# Shaping a minibinder for a peptidase A2 domain

The target is a peptidase A2 domain-containing protein from Chloroflexota, and the sequence shown may be just one domain of it. The binding site spans strands and loops, mixing hydrophobic patches with charged side chains.

Target sequence: MSVTFAYDATYPGPALPVLEFIIAATDAEQAQTVVGLVDSGADGTLIPAAILHAIGARKIDEAWARTVSGERYPVSIFVVTLTIGDYTLPDVELLANDRTDEIIVGRDVLNQLIVTLNGPAALLEVSA

Starting binder, 66 residues: MDEYYYYWLLKDENGNPYIYFRYSRTLEVERKDPRNPGKIYKFRVTPITVYYIYLDKDGNLVIKRR

The predicted pose of the binder on its target:
């Protein structure tokens, strides 16, 4: 069975493909339904740190990020379970985004799904 | 490293002008393999920030992150 999501048409430019999902800590006592921009050009997924803290997600590692200006800073990596429609991705390791509130869904997640961008209908479909 | 932005001059429901400003940049991330400390994974992420920029009723410039 598949699930579909309407593109984000509130964006002033061309409508954005988005993916709705439930993000939860391993124990799943606290969870949130969130919407992220589908970005096949991104290697990794970014989740706002506030969301990760609110669901009680566990920090498992640190890494280093470098900006275009050369600024270098530490970033935290959290483990979560993602649920997209009926599809569950356990133990997903995501980067905390301390600097923005936008969720960016990269290929670390997208490559685990069959994702169809239906531009004429402005719908994103996740199928199995 | 790529960096880009887009902006639009728009009006809200009441006809008040504002700028929708969308800024994106590529971050390079380096993570050490926790099971193999000599190995480093490099990957790119692309954070996006949206700002609303407008003048309030007193004429002050406001920059509000979405």
């Amino acid at each position: 069975m598949s699930v579909t999501f309407a593109y984000d048409a509130t964006y002033p430019g061309p409508a954005l493909p988005v993916l709705e999902f439930i993000i939860a800590a391993t124990d799943a006592e606290q969870a949130q339904t969130v919407v992220g921009l589908v970005d096949s050009g991104a290697d990794g997924t970014l989740i706002p740190a506030a969301i990760l803290h609110a669901i009680g997600a566990r920090k498992i590692d640190e890494a280093w990020a470098r900006t275009v200006s050369g600024e270098r800073y530490p970033v935290s990596i959290f483990v979560v379970t993602l649920t997209i429609g009926d599809y569950t991705l356990p133990d997903v390791e995501l980067l905390a985004n301390d600097r923005t509130d936008e969720i960016i869904v990269g290929r670390d997640v997208l490559n685990q799904l069959i994702v169809t961008l239906n531009g004429p209908a402005a719908l994103l479909e996740v199928s199995a | 490293m790529d960096e880009y932005y887009y902006y639009w001059l728009l009006k809200d429901e009441n006809g008040n002008p504002y700028i929708y400003f969308r800024y994106s940049r590529t971050l390079e991330v380096e993570r050490k393999d926790p099971r193999n400390p000599g190995k480093i994974y490099k990957f790119r992420v692309t954070p996006i920030t949206v700002y609303y920029i407008y003048l309030d009723k007193d004429g002050n410039l406001v920059i509000k992150r979405r």

Every structure and outcome here is a prediction, and nothing comes from measurement. Each round makes replacements in the binder and is compared with the best design so far.

## The periphery and the target's Tyr11 loop

Q: Round 1 makes Glu13→Asp, in a binder loop with no lasting target contact. What happens?

A: The design ranks about the same, and the replacement is not kept. Aspartate also stays clear of the target, which probably explains the result.

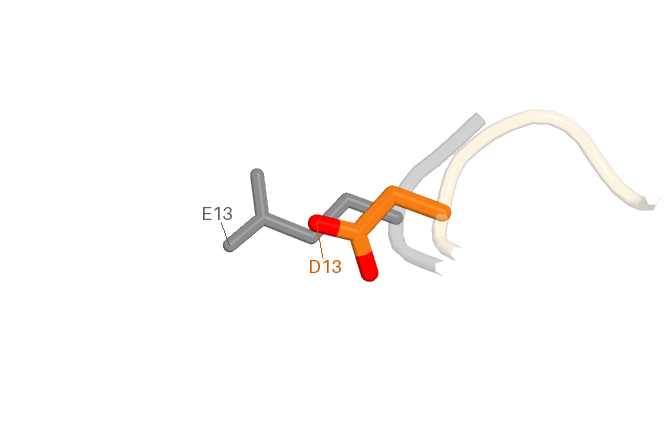
Glu13→Asp, with the old side chain gray and the new one orange; target residues, blue in close-ups, are too distant to appear. The close-ups each come from a single predicted structure, whose polar contacts are dashed; the description keeps to bonds found in a majority of the models.

Q: Round 2 combines Arg22→Met and Val29→Met. Arginine rests on target Tyr11, valine on target Leu95. How do methionines fare?

A: The design is far less likely to bind, by the model, and is discarded. No reliable bound arrangement emerges, so contacts cannot say which replacement is responsible.

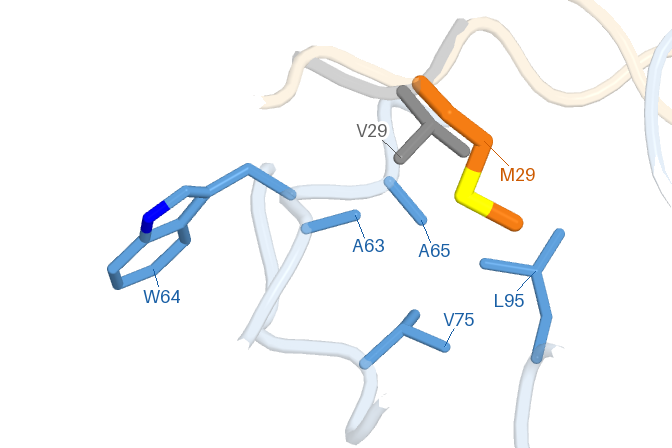
Val29→Met beside target Ala63, Ala65 and Leu95.

Q: Binder Trp8 covers target Tyr11, Pro12 and Gly13. What does Trp8→Val do in round 3?

A: Predicted affinity is lower, so tryptophan stays. Valine reaches only target Pro12. Binder Tyr6 picks up the other contacts, but apparently cannot substitute for the broad indole ring.

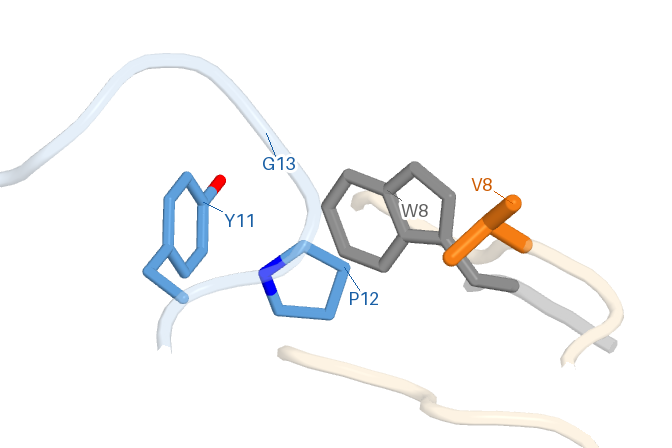
Trp8→Val with target Tyr11, Pro12 and Gly13.

## The central strands and neighboring loops

Q: Round 4 pairs Tyr6→His with Val29→Leu. Tyrosine grazes target Tyr11, and valine meets target Leu95. What follows?

A: The pair ranks worse and is dropped. Histidine makes no stable contact, while leucine shifts onto target Ala63, Trp64, Ala65 and Val75. Binder Glu28 loses its backbone hydrogen bond to target Arg66, suggesting that extra bulk disturbs strand pairing.

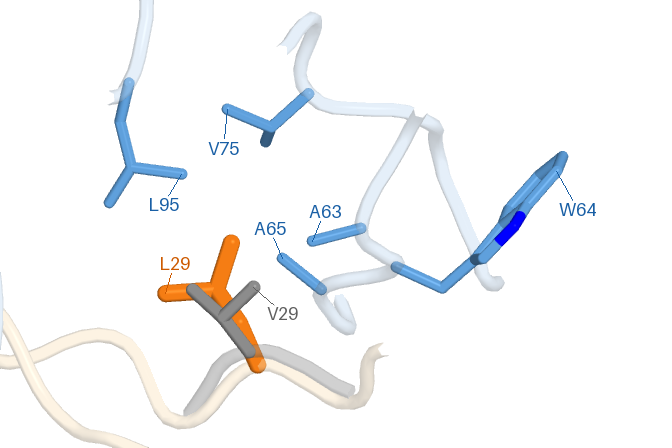
Val29→Leu among target Ala63, Trp64, Ala65, Val75 and Leu95.

Q: Binder Pro47 lies against target Leu46, and binder Thr49 against target Thr100. What comes of Pro47→Asp and Thr49→Ser in round 5?

A: Together they are expected to help, and both carry forward. Aspartate still touches target Leu46 and hydrogen-bonds to target Tyr73 and Thr100, while serine only brushes target Arg99 and Asp101. Binder Arg22 gains a salt bridge to target Glu102. The added polar bonds may explain the gain, though neither replacement is tested alone.

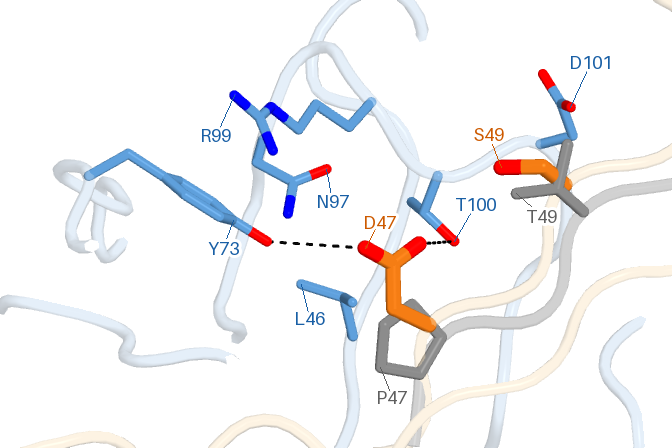
Pro47→Asp and Thr49→Ser near target Leu46, Tyr73 and Thr100.

Q: Round 6 brings Glu3→Ile and Trp8→Leu. Glutamate touches target Val68, and tryptophan spans target Tyr11 to Gly13. What is the effect?

A: Predicted affinity is far lower, and neither is kept. Isoleucine retains target Val68, but leucine meets only target Pro12. As in round 3, reduced loop coverage is a likely contributor.

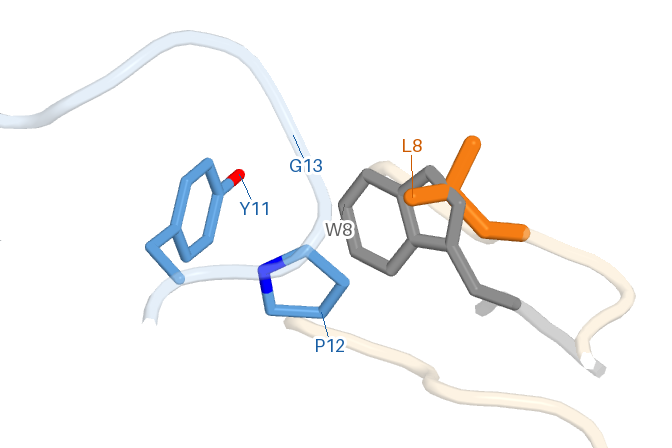
Trp8→Leu against target Tyr11, Pro12 and Gly13.

Q: Round 7 makes Glu3→Asp and Arg31→Lys. Glutamate contacts target Val68, while arginine lies on target Ala63 and Ile77 and forms salt bridges with target Asp61 and Glu93. How does the pair rank?

A: It ranks worse and is set aside. Aspartate loses contact, lysine keeps only target Ile77 and Glu93, and binder Glu30 loses its backbone bond to target Trp64. Both charges are preserved, so reach and shape probably matter.

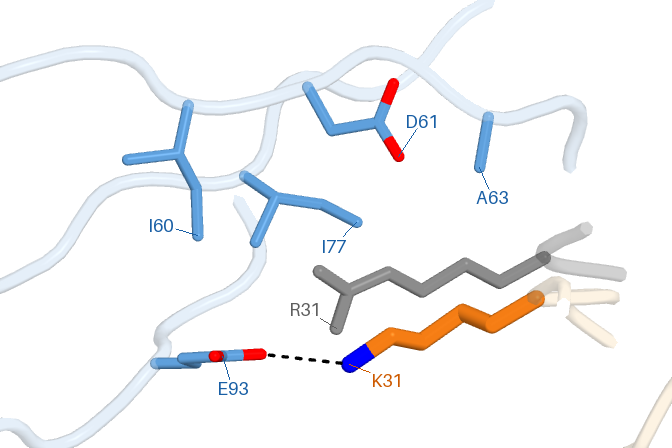
Arg31→Lys with target Asp61, Ile77 and Glu93.

Q: Binder Val45 sits against target Gly44 and Leu46. What about Val45→Arg in round 8?

A: It is expected to hurt greatly, so valine remains. The complex cannot be modelled with confidence; a long, charged side chain plausibly does not fit this nonpolar spot.

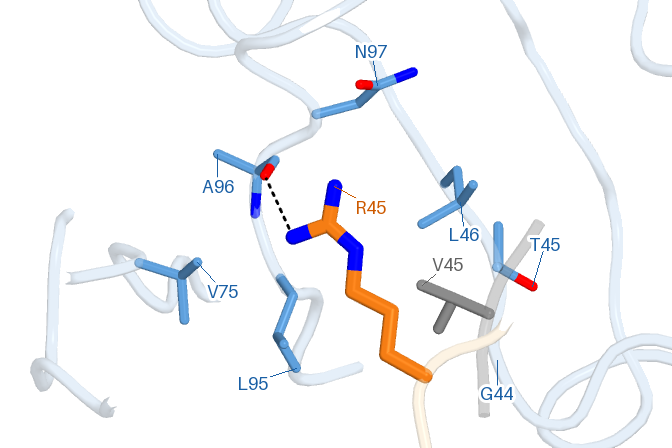
Val45→Arg near target Gly44, Leu46 and Leu95.

Q: Round 9 tries Arg22→Asp and Val29→Thr. Arginine engages target Tyr11 and Glu102, and valine touches target Ala65 and Leu95. What results?

A: The design ranks far worse and is discarded, with no dependable placement on the target. Aspartate might repel target Glu102, or threonine might bury an unpaired hydroxyl.

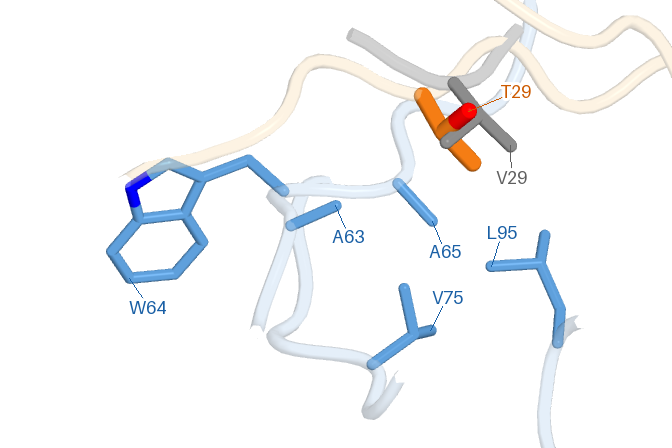
Val29→Thr beside target Ala65 and Leu95.

## Around target Thr67, Tyr11 and Glu102

Q: Binder Arg25 lies near target Arg99, another positive charge. What does round 10, Arg25→Gln, do?

A: The design is more likely to bind, by the model, and becomes the best design so far. Glutamine settles on target Thr67, and binder Glu30 gains a salt bridge to target Arg66, although binder Arg22 loses its own. Relief of charge repulsion is a likely reason.

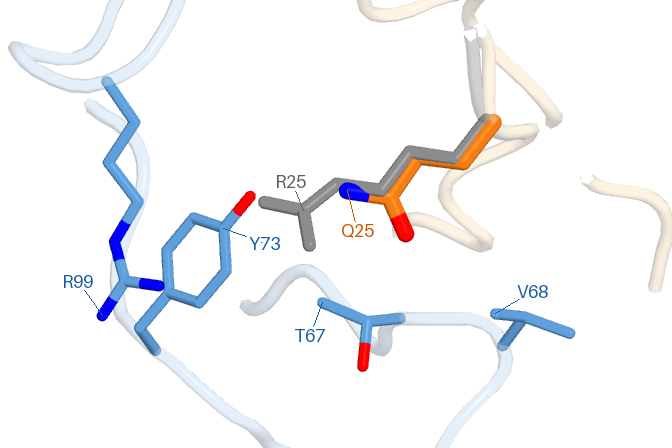
Arg25→Gln with target Thr67 and Arg99.

Q: Round 11 joins Tyr6→Leu and Tyr41→Arg. The first tyrosine skims target Tyr11, and the second has no persistent partner. What happens?

A: Predicted affinity is higher, and both are kept. Neither position changes its contacts. Elsewhere, binder Asp47 gains a hydrogen bond to target Asn97 while some packing is lost, so the contacts offer no clear explanation.

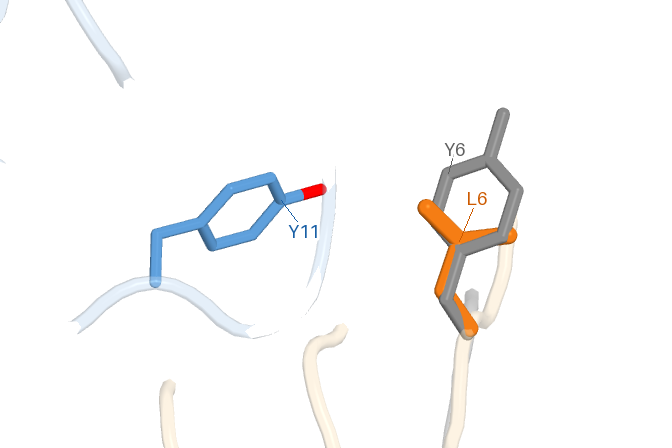
Tyr6→Leu near target Tyr11.

Q: Binder Gln25 rests on target Thr67. How does Gln25→Leu fare in round 12?

A: It ranks worse, so glutamine stays. Leucine still meets target Thr67, but other contacts rearrange, with binder Glu3 leaving target Val68 and binder Leu27 leaving target Thr67. Leucine also lacks charge, so glutamine's polarity may matter too.

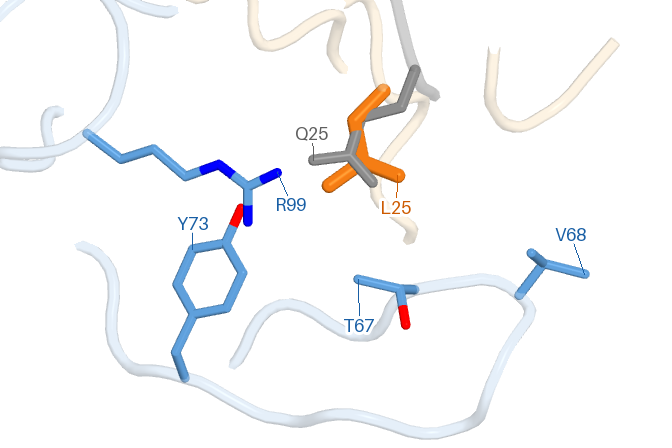
Gln25→Leu beside target Thr67 and Val68.

Q: Round 13 makes Tyr20→Arg, where the ring contacts target Tyr11 and Pro12. What is the outcome?

A: The replacement is expected to hurt and is dropped. Arginine keeps target Pro12 and, along with binder Arg22, forms a salt bridge to target Glu102. These bridges apparently do not repay the lost aromatic packing on target Tyr11.

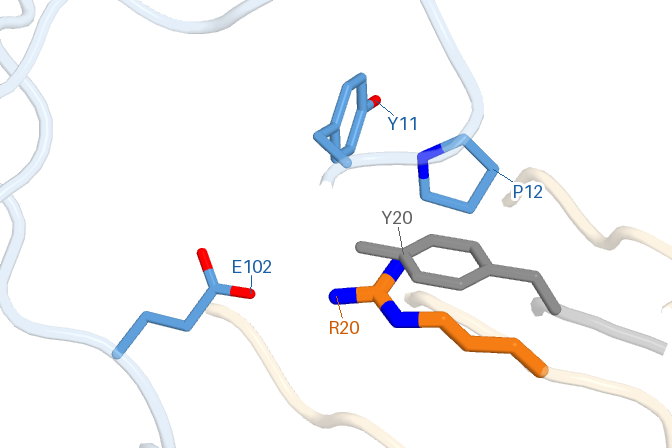
Tyr20→Arg with target Tyr11, Pro12 and Glu102.

## Along the binder's second and third strands

Q: Binder Glu28 holds target Arg66 by a backbone hydrogen bond and a salt bridge, and binder Val50 grazes target Glu102. What do Glu28→Gln and Val50→Ile do in round 14?

A: Predicted affinity is about unchanged, and neither is adopted. Glutamine keeps only the backbone bond, while isoleucine meets target Glu102 more fully. The salt bridge may be dispensable, or the new packing may offset its loss.

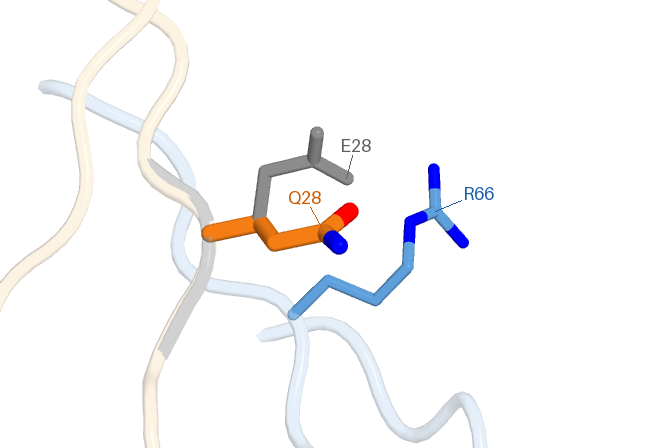
Glu28→Gln with target Arg66.

Q: Round 15 combines Val29→Glu and Val45→Leu. The first valine contacts target Ala65 and Leu95, the second target Gly44 and Leu46. What follows?

A: By the model, the design is far less likely to bind, and both valines stay. Leucine adds target Leu95, but glutamate touches only target Ala63. The backbone bond to target Trp64 and the salt bridge to target Asp61 disappear. Charge in a hydrophobic patch is a plausible cause, though leucine's bulk may contribute.

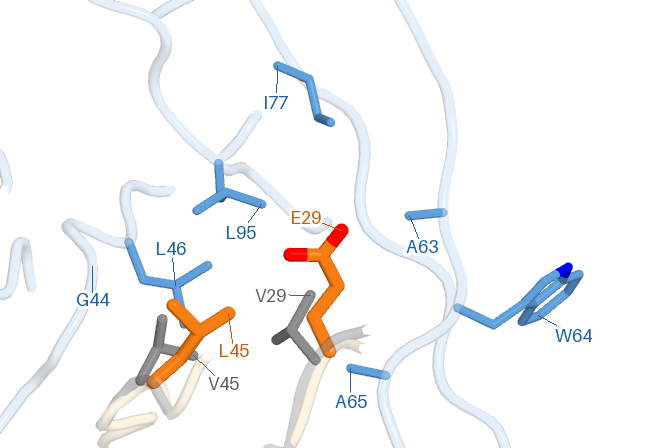
Val45→Leu and Val29→Glu among target Leu46, Ala63 and Leu95.

Q: Round 16 makes Gln25→Asn and Asp47→Leu. Glutamine contacts target Thr67, while aspartate touches target Leu46 and hydrogen-bonds to target Asn97 and Thr100. How does the pair rank?

A: It ranks worse and is not kept. Asparagine scarcely reaches target Thr67 and Val68, and leucine lies on target Arg99 and Thr100 without aspartate's hydrogen bonds. Either loss could be responsible.

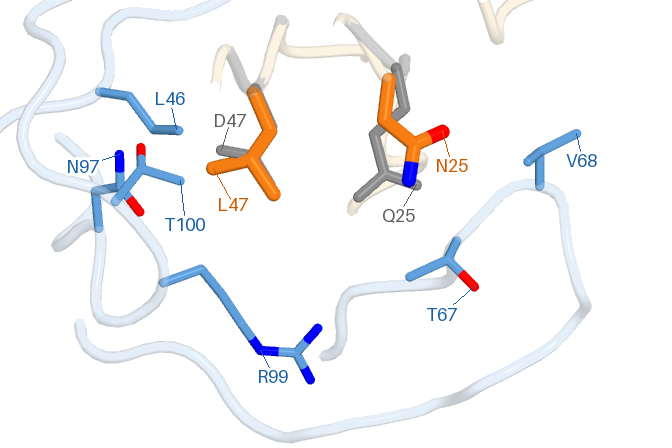
Asp47→Leu and Gln25→Asn near target Thr67, Asn97 and Thr100.

## The whole interface

The best design overall comes from round 11 and ranks far better than the start, with a confidently predicted interface. It carries Tyr6→Leu, Arg25→Gln, Tyr41→Arg, Pro47→Asp and Thr49→Ser.

Final sequence: MDEYYLYWLLKDENGNPYIYFRYSQTLEVERKDPRNPGKIRKFRVTDISVYYIYLDKDGNLVIKRR

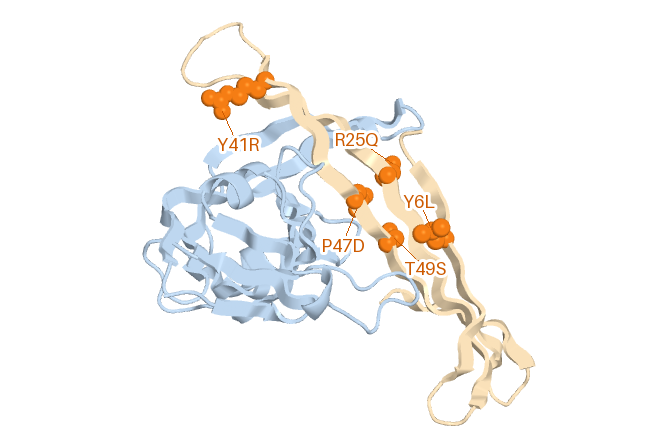
The final complex, with the target pale blue, the binder pale orange and side chains that differ from the start as orange spheres.

The predictions favor a binder whose backbone pairs with target Arg66 and Trp64 through positions 28 and 30, and with target Asp43 and Gly44 through position 44. Beside these bonds, compact hydrophobic valines suit binder positions 29 and 45, although 29 is never varied alone. Aromatic rings at binder positions 8 and 20 cover target Tyr11 and Pro12.

Among the binder's polar residues, the predictions favor neutral Gln25 and, on evidence from paired replacements, Arg22 against target Tyr11, Arg31 between target Asp61 and Glu93, and Asp47 bonding to target Asn97 and Thr100. They argue against charge or extra bulk at binder positions 29 and 45, smaller aliphatic residues at 8, trading the ring at 20 for a salt bridge, and a positive charge at 25 beside target Arg99.